Designing a nanobody against an HPt domain

A glutamate on one of the target's helices sits at the heart of this site, where the starting nanobody meets it with a serine, a tyrosine and a phenylalanine. The target is an HPt domain-containing protein from unclassified Spirochaetota, and the sequence may be just one domain of it. All structures and binding effects here are model predictions, and experiments might show something different.

Target sequence: MKIEDYINRKALRERLEGDFNLFKELAQLFISDSPKLVSAVENAIGSKNSEKIGKTAHTIKGAIANFSAEKAYNAALDLEKIGKNSEFDKMERAFQSLQLEIENMREALKLLIEENNL

Starting nanobody: QVQLVESGGGLVQAGGSLRLSCAASGSTGIPNSMGWYRQAPGKERELVAAIFPRGVTYYADSVKGRFTISRDNAKNTVYLQMNSLKPEDTAVYYCNFIYIRRGGSRAVLDDYWGKGTPVTVSS

The two are predicted to dock like this:
Amino acid sequence: MKIEDYINRKALRERLEGDFNLFKELAQLFISDSPKLVSAVENAIGSKNSEKIGKTAHTIKGAIANFSAEKAYNAALDLEKIGKNSEFDKMERAFQSLQLEIENMREALKLLIEENNL
Amino acid sequence: QVQLVESGGGLVQAGGSLRLSCAASGSTGIPNSMGWYRQAPGKERELVAAIFPRGVTYYADSVKGRFTISRDNAKNTVYLQMNSLKPEDTAVYYCNFIYIRRGGSRAVLDDYWGKGTPVTVSS
């Protein structure tokens, strides 16, 4: 995996002011919590509740924003917009795109943690 | 290479039932999402039902309470039980399997569609 395909390392270092310990804490929290955040989106889609789809997508978008992960951020933003606009025919594919980008973001974060530096 | 084959379509009178099946050949593991879409002549393809990774189901409003999606992961097969059929359900029905696969160090999305099975509901 090329980490730079999923996380903008320069922007991440600037955002966290080079604080690797802060990065590691935030990254470990995201890795542990993201399955629950994804499940909340899935449940909102299953209930066909456009407001809840928008809110749950917004929440995971906010968590992603800490890491300069453009692909995952844009997938969450797209799903948020789809939910707010009640575009239910697009939900399945938008949700799968978000899951894909979250999985790749999680792996990139694990590799950055292993490098032990930003 | 995965190929999807739909079956169970046909001509049925309003109020009748049909059971669609879609089987994947080329054994590729358990999909992350299986869905049924339909396209009536002159209309856009629409999502009818989906089953998501944790088993959560989705139904379009037009079919809720009448259609049931189910899966048999051992057979790589998804089903659509269609009850109380209406003429407005007339369409070509397509199954869709979506896989998120780890190829080496990254995940990829593999998207497969069946060829479609026609359903005609006469009044």
């Amino acid at each position: 995996m090329k980490i730079e395909d999923y996380i903008n390392r320069k922007a991440l270092r600037e955002r966290l002011e080079g604080d690797f310990n802060l990065f590691k804490e935030l990254a470990q929290l995201f890795i542990s919590d993201s399955p629950k955040l994804v499940s909340a989106v899935e449940n909102a889609i299953g209930s066909k509740n456009s407001e809840k789809i928008g809110k749950t997508a917004h929440t995971i978008k906010g968590a992603i924003a800490n890491f300069s992960a453009e692909k995952a951020y844009n997938a969450a933003l797209d799903l948020e917009k789809i939910g707010k606009n009640s575009e239910f025919d697009k939900m399945e594919r938008a949700f799968q795109s978000l899951q894909l980008e979250i999985e790749n973001m999680r792996e990139a974060l694990k590799l950055l943690i292993e490098e032990n530096n930003l | 290479q995965v190929q999807l084959v739909e079956s169970g379509g046909g001509l049925v009178q309003a109020g009748g039932s049909l059971r669609l099946s879609c089987a994947a050949s080329g054994s590729t593991g358990i999909p992350n999402s299986m869905g049924w879409y339909r396209q009536a002549p002159g209309k856009e393809r629409e999502l009818v039902a989906a089953i998501f990774p944790r088993g959560v189901t989705y139904y379009a409003d037009s079919v809720k309470g009448r259609f049931t999606i189910s899966r048999d992961n051992a057979k790589n097969t998804v089903y659509l039980q269609m009850n109380s059929l209406k003429p407005e359900d007339t369409a070509v029905y397509y199954c869709n399997f979506i896989y998120i696969r780890r190829g080496g160090s990254r995940a990829v999305l593999d998207d497969y569609w069946g060829k479609g099975t026609p359903v005609t509901v006469s009044s």

Residues are numbered sequentially along each chain, without an antibody numbering scheme. The glutamate is target E92, on a largely helical surface. The binder's CDR2 lies against target E42, I45, F88 and F95, while its CDR3 runs along target R93, Q96, L100 and N104. Every replacement is made in the binder, and each variant is built on and compared with the best design so far, initially the starting nanobody.

1. Q: What happens with F52->L and R54->K in CDR2, together with I100->Y in CDR3? A: Predicted affinity decreases sharply, and the variant is dropped. Originally, binder F52 rests against target E42, I45, E92 and F95. Binder R54 forms a salt bridge with target E42 and hydrogen bonds to S39 and N43, while binder I100 lies against target Q99 and L100. The variant cannot be placed reliably on the target. Losing the aromatic ring, losing arginine's versatile hydrogen bonding or adding tyrosine's bulk could each be responsible.

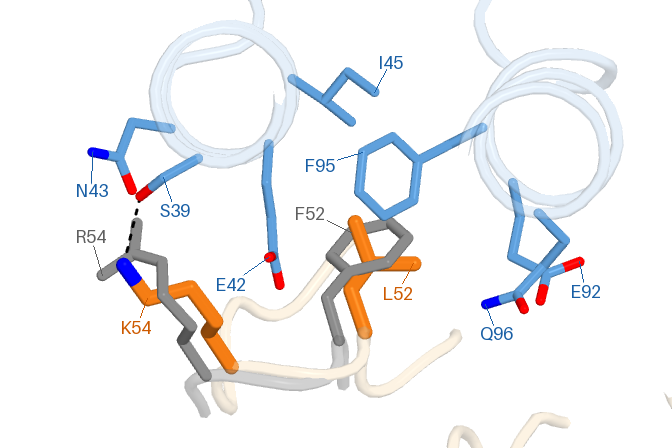
F52->L and R54->K near target E42, I45, E92 and F95, with old side chains in gray, new ones in orange and target residues in blue. The close-ups each come from a single predicted structure, whose polar contacts are dashed; the discussion ignores those that don't recur across predictions.

2. Q: What does S105->T do in CDR3? A: Predicted affinity is essentially unchanged, so the starting design stays. Both serine and threonine touch target M1 and hydrogen bond to its backbone. The hydroxyl is preserved, and the extra methyl group seems to add little.

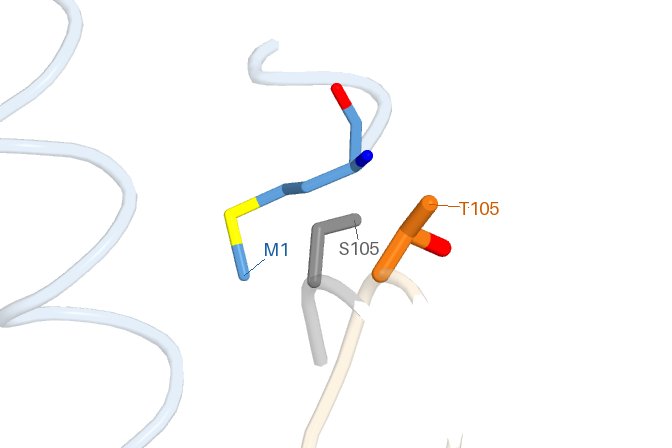
S105->T beside target M1.

3. Q: How do T57->Q and Y58->Q in CDR2 fare alongside I98->H in CDR3? A: Expected binding stays about level, and the replacements are not kept. Binder position 57 only grazes target G46 either way. Binder Q58 trades the ring's contact with target K48 and F88 for a hydrogen bond to the F88 backbone. Binder H98 hydrogen bonds to target E92, where isoleucine leaned on Q96. Nearby, binder Y37 loses its bond to E92, while binder N32 and S33 gain bonds to target Q96. The gains and losses may simply cancel.

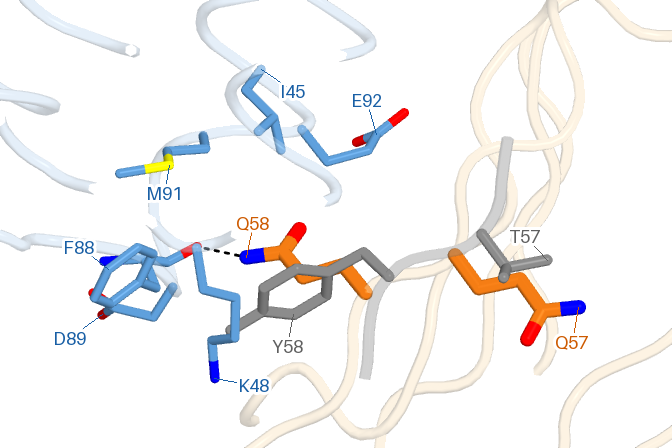
Y58->Q and T57->Q, with target I45, K48, F88 and E92 among the residues drawn.

4. Q: What about G103->Y, S105->T and R106->T, all in CDR3? A: Predicted affinity increases, making this the best design so far, and all three replacements carry forward. Binder Y103, like the glycine, has no lasting target contact, and position 106 remains at the fringe of target M1, Y6 and N104. Binder T105 keeps the bond to the M1 backbone and now rests on target E107. Elsewhere, binder N32 gains hydrogen bonds to target Q96 and Q99, and binder P53 meets target F95, although binder R54 and R102 lose salt bridges. S105->T alone was neutral, so the benefit probably needs one or both of the others, perhaps through a change in loop shape.

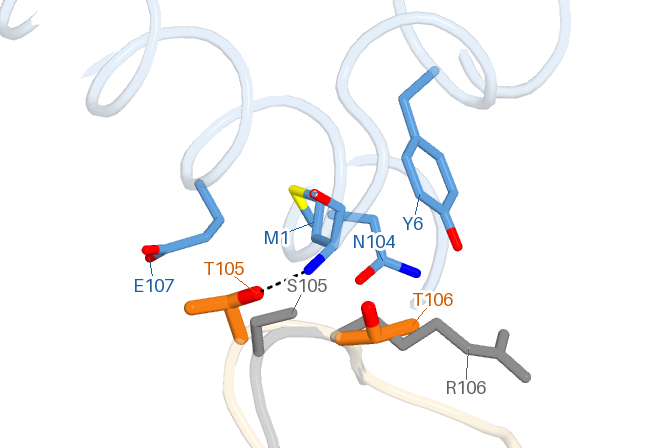
S105->T and R106->T near target M1, Y6, N104 and E107.

5. Q: How does the design respond to I100->G in CDR3? A: This is expected to hurt badly, and isoleucine stays. Its contact with target Q99 and L100 disappears, as does the hydrogen bond from binder N32 to Q99, though binder R54 regains its salt bridge with target E42. Glycine probably leaves a greasy patch uncovered and makes the loop more flexible.

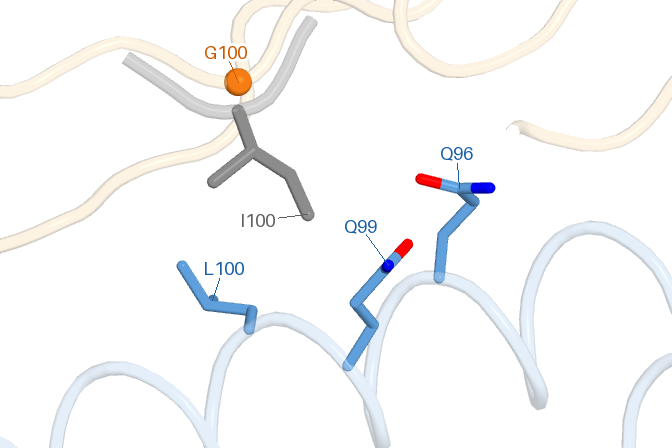
I100->G opposite target Q96, Q99 and L100.

6. Q: And I100->D at the same position? A: Predicted affinity decreases here too, though less steeply, so the variant is set aside. The aspartate gives up isoleucine's contacts and puts a negative charge near target E103. Together with the glycine result, this suggests that the position needs a nonpolar side chain to cover target L100.

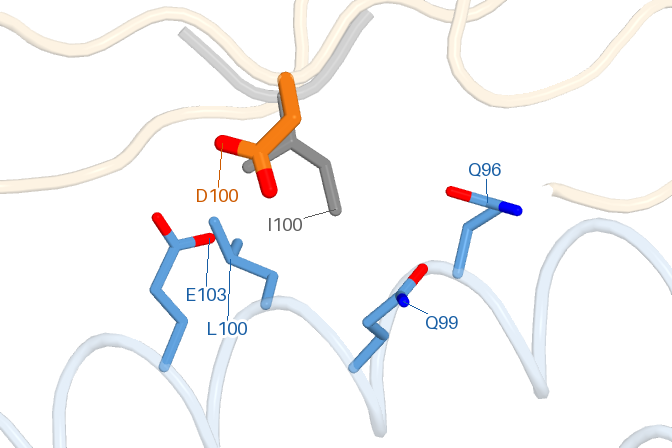
I100->D with target Q96, Q99, L100 and E103.

7. Q: What follows from N32->S and S33->D in CDR1, plus V56->A in CDR2? A: Predicted affinity falls steeply, and none is kept. Previously, binder N32 hydrogen bonded to target Q96 and Q99, binder S33 bonded to target E92 and Q96, and binder V56 touched target E42. The nanobody now docks differently, with its D33 forming a salt bridge to target R15, S32 skimming that arginine and A56 meeting target E17. Repulsion between D33 and E92 could disfavor the original arrangement, but this variant does not isolate that effect.

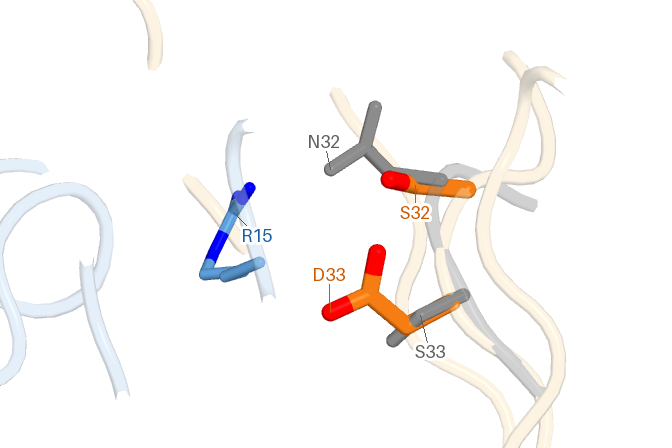
S33->D and N32->S near target R15, with the old binder laid onto the new pose.

8. Q: What is the effect of D111->N in CDR3? A: Predicted affinity hardly moves, and aspartate remains. Its salt bridge with target R93 dwindles to a faint contact, while binder L47 gains a backbone hydrogen bond to target D89. The salt bridge may be worth little, as is common for pairs exposed to water, or the shifts elsewhere may compensate.

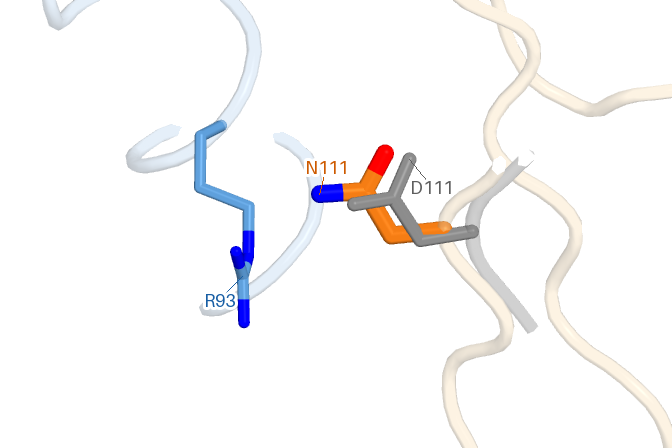
D111->N next to target R93.

9. Q: How do N32->Q and S33->T in CDR1 combine with R54->K in CDR2? A: They are expected to hurt considerably and are discarded. Binder Q32 loses the hydrogen bonds to target Q96 and Q99. Binder T33 still bonds to Q96 but no longer to target E92. Binder K54 stays against target S39 and E42 but loses the bond to N43. Each replacement is chemically conservative, yet hydrogen bonds depend on precise reach and angle, which may explain the combined cost.

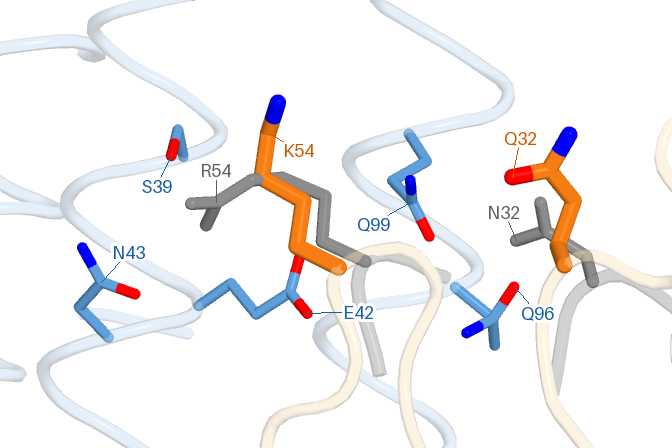
R54->K and N32->Q with target S39, E42, N43, Q96 and Q99.

10. Q: What does T57->R do in CDR2? A: Predicted affinity increases, and R57 joins the best design so far. Like threonine, it only brushes target G46. In the framework, binder L47 gains a backbone hydrogen bond to target D89, binder E46 comes near that like-charged residue, and binder A50 leaves target E92. These contacts do not clearly explain the gain. Added positive charge may suit this acidic face of the target from a distance.

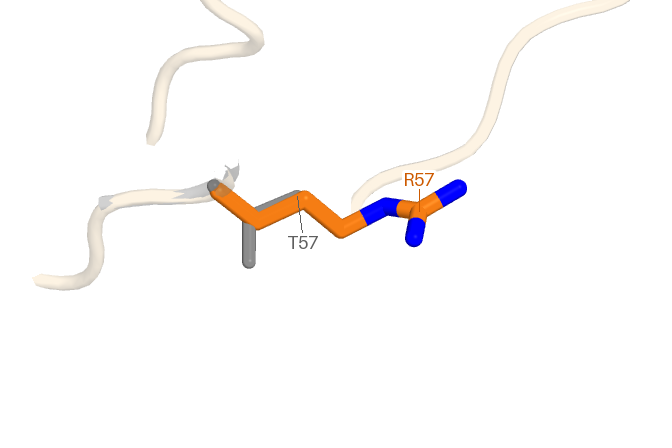
T57->R, with no target residue close enough to be drawn.

11. Q: Does Y99->F in CDR3 change the picture? A: No real change in affinity is predicted, so tyrosine is retained. Neither ring makes a lasting contact with the target, which probably explains why the hydroxyl is dispensable. A new hydrogen bond from binder R54 to target S39 brings no evident benefit.

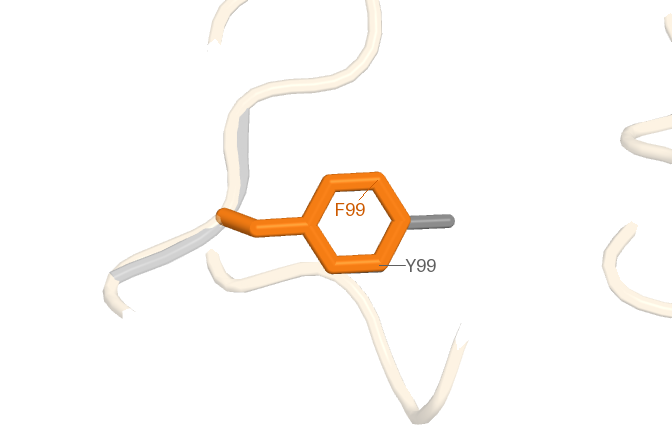
Y99->F, with no target residue near enough to appear.

12. Q: What comes of G35->K in CDR1, R57->Q in CDR2 and A107->R in CDR3? A: There is a large decrease in predicted affinity, and the variant is abandoned. Beforehand, binder G35 lies just within reach of target E92, binder R57 is marginal to the interface, and binder A107 makes a backbone hydrogen bond to target N104. Afterwards, no dependable bound arrangement emerges. Long side chains may not fit where glycine and alanine sat, and the helpful R57 is gone too, so the cause remains open.

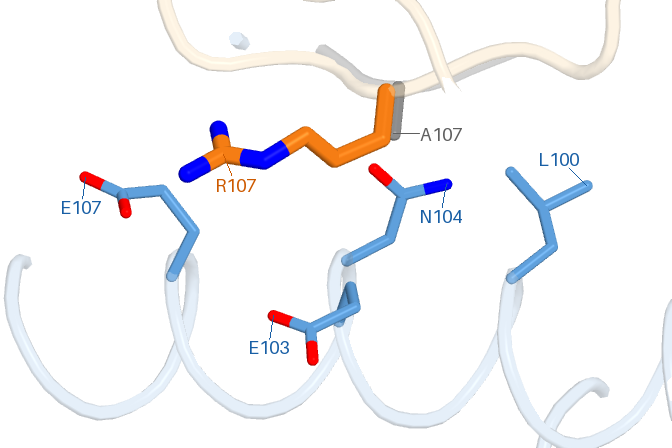
A107->R near target L100, E103, N104 and E107.

13. Q: How does L109->V in CDR3 turn out? A: It is expected to hurt a great deal, so leucine stays. Leucine rests against target Q96, whereas the shorter valine touches target L100 instead. Binder N32 also loses its close fit against Q96, and binder S33 its fit against target E92. Leucine's reach seems to support the neighboring contacts as well as its own.

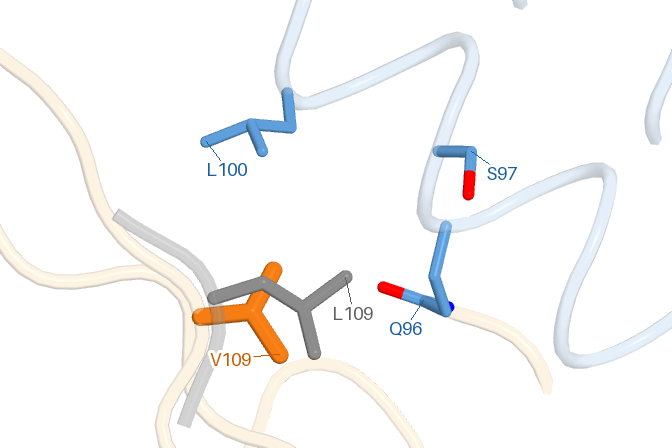
L109->V with target Q96, S97 and L100.

14. Q: What happens with T105->D in CDR3? A: Predicted affinity holds about steady, and threonine is kept. The aspartate touches target M1 and E107, but loses the hydrogen bond to the M1 backbone and brings like charges together at E107. Since serine, threonine and aspartate all perform similarly in their comparisons, this edge of the interface appears forgiving.

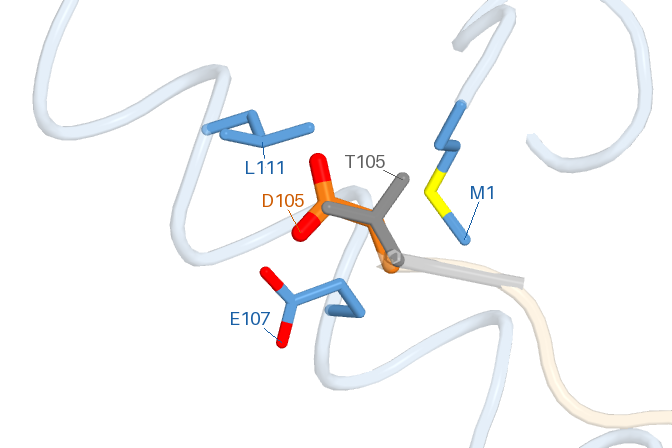
T105->D near target M1, E107 and L111.

15. Q: What about S33->N in CDR1? A: Predicted affinity decreases, and serine remains. Asparagine preserves the hydrogen bonds to target E92 and Q96 and fits more closely against Q96. However, binder N32 loses its snug contact with Q96, and binder L47 loses its backbone bond to target D89. The larger side chain may keep its own partners at its neighbors' expense.

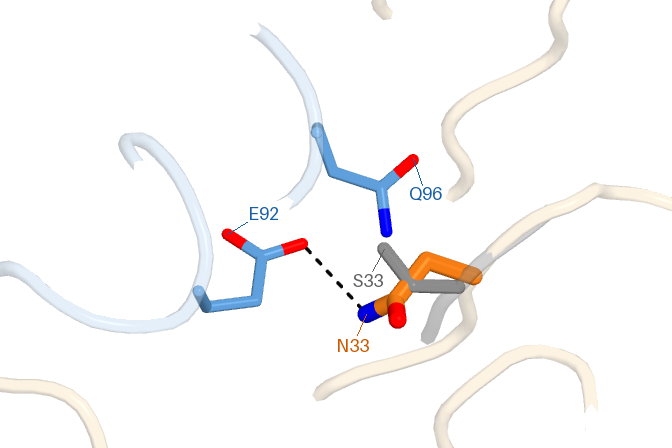
S33->N between target E92 and Q96.

16. Q: How does P53->L in CDR2 fare? A: It is expected to help, and the leucine is kept. Proline rested on target F95, whereas leucine only skims target E42. Binder N32 exchanges its earlier hydrogen bonds to target Q96 and Q99 for a backbone bond to Q96. The contacts alone do not account for the improvement, though removing proline's backbone constraint might let the loop settle better.

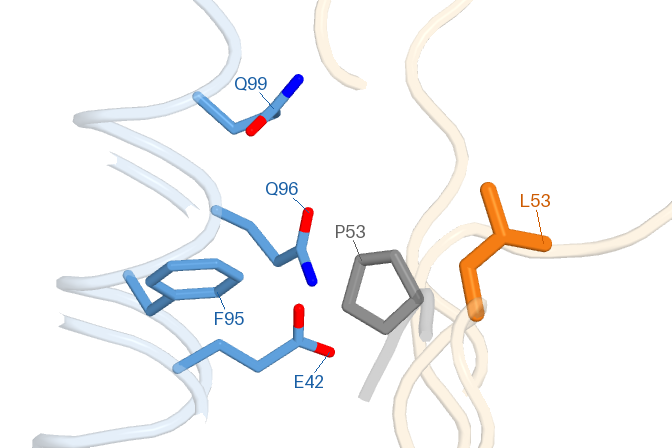
P53->L with target E42, F95, Q96 and Q99.

This last variant is the best overall. It carries P53->L, T57->R, G103->Y, S105->T and R106->T, has a confidently modelled interface, and is predicted to bind far better than the starting nanobody.

Final nanobody: QVQLVESGGGLVQAGGSLRLSCAASGSTGIPNSMGWYRQAPGKERELVAAIFLRGVRYYADSVKGRFTISRDNAKNTVYLQMNSLKPEDTAVYYCNFIYIRRYGTTAVLDDYWGKGTPVTVSS

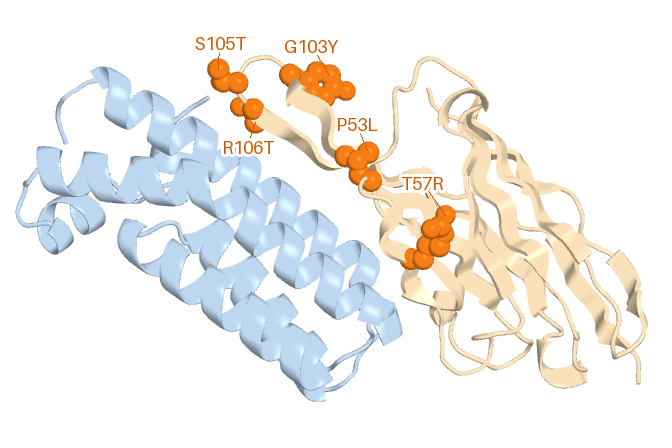
The whole final complex, with the target in pale blue, the binder in pale orange and side chains that differ from the start as orange spheres.

For this target, the predictions favor a small hydrogen-bonding side chain at binder position 33, facing target E92 and Q96. They also favor nonpolar side chains with enough reach in CDR3: I100 against target Q99 and L100, and L109 against target Q96. The binder's aromatic F52 over target I45 and F95, R54 beside target E42 and N43, and N32 at target Q96 look worth preserving, although they were only replaced in combinations.

Around that core, the predictions favor arginine at binder position 57, leucine at 53 and the Y103, T105 and T106 combination, mostly without much direct contact. Binder positions 99, 105 and 111 tolerate the replacements tried. The changes to avoid are glycine or a negative charge at binder position 100, a shorter side chain at 109 and a larger one at 33.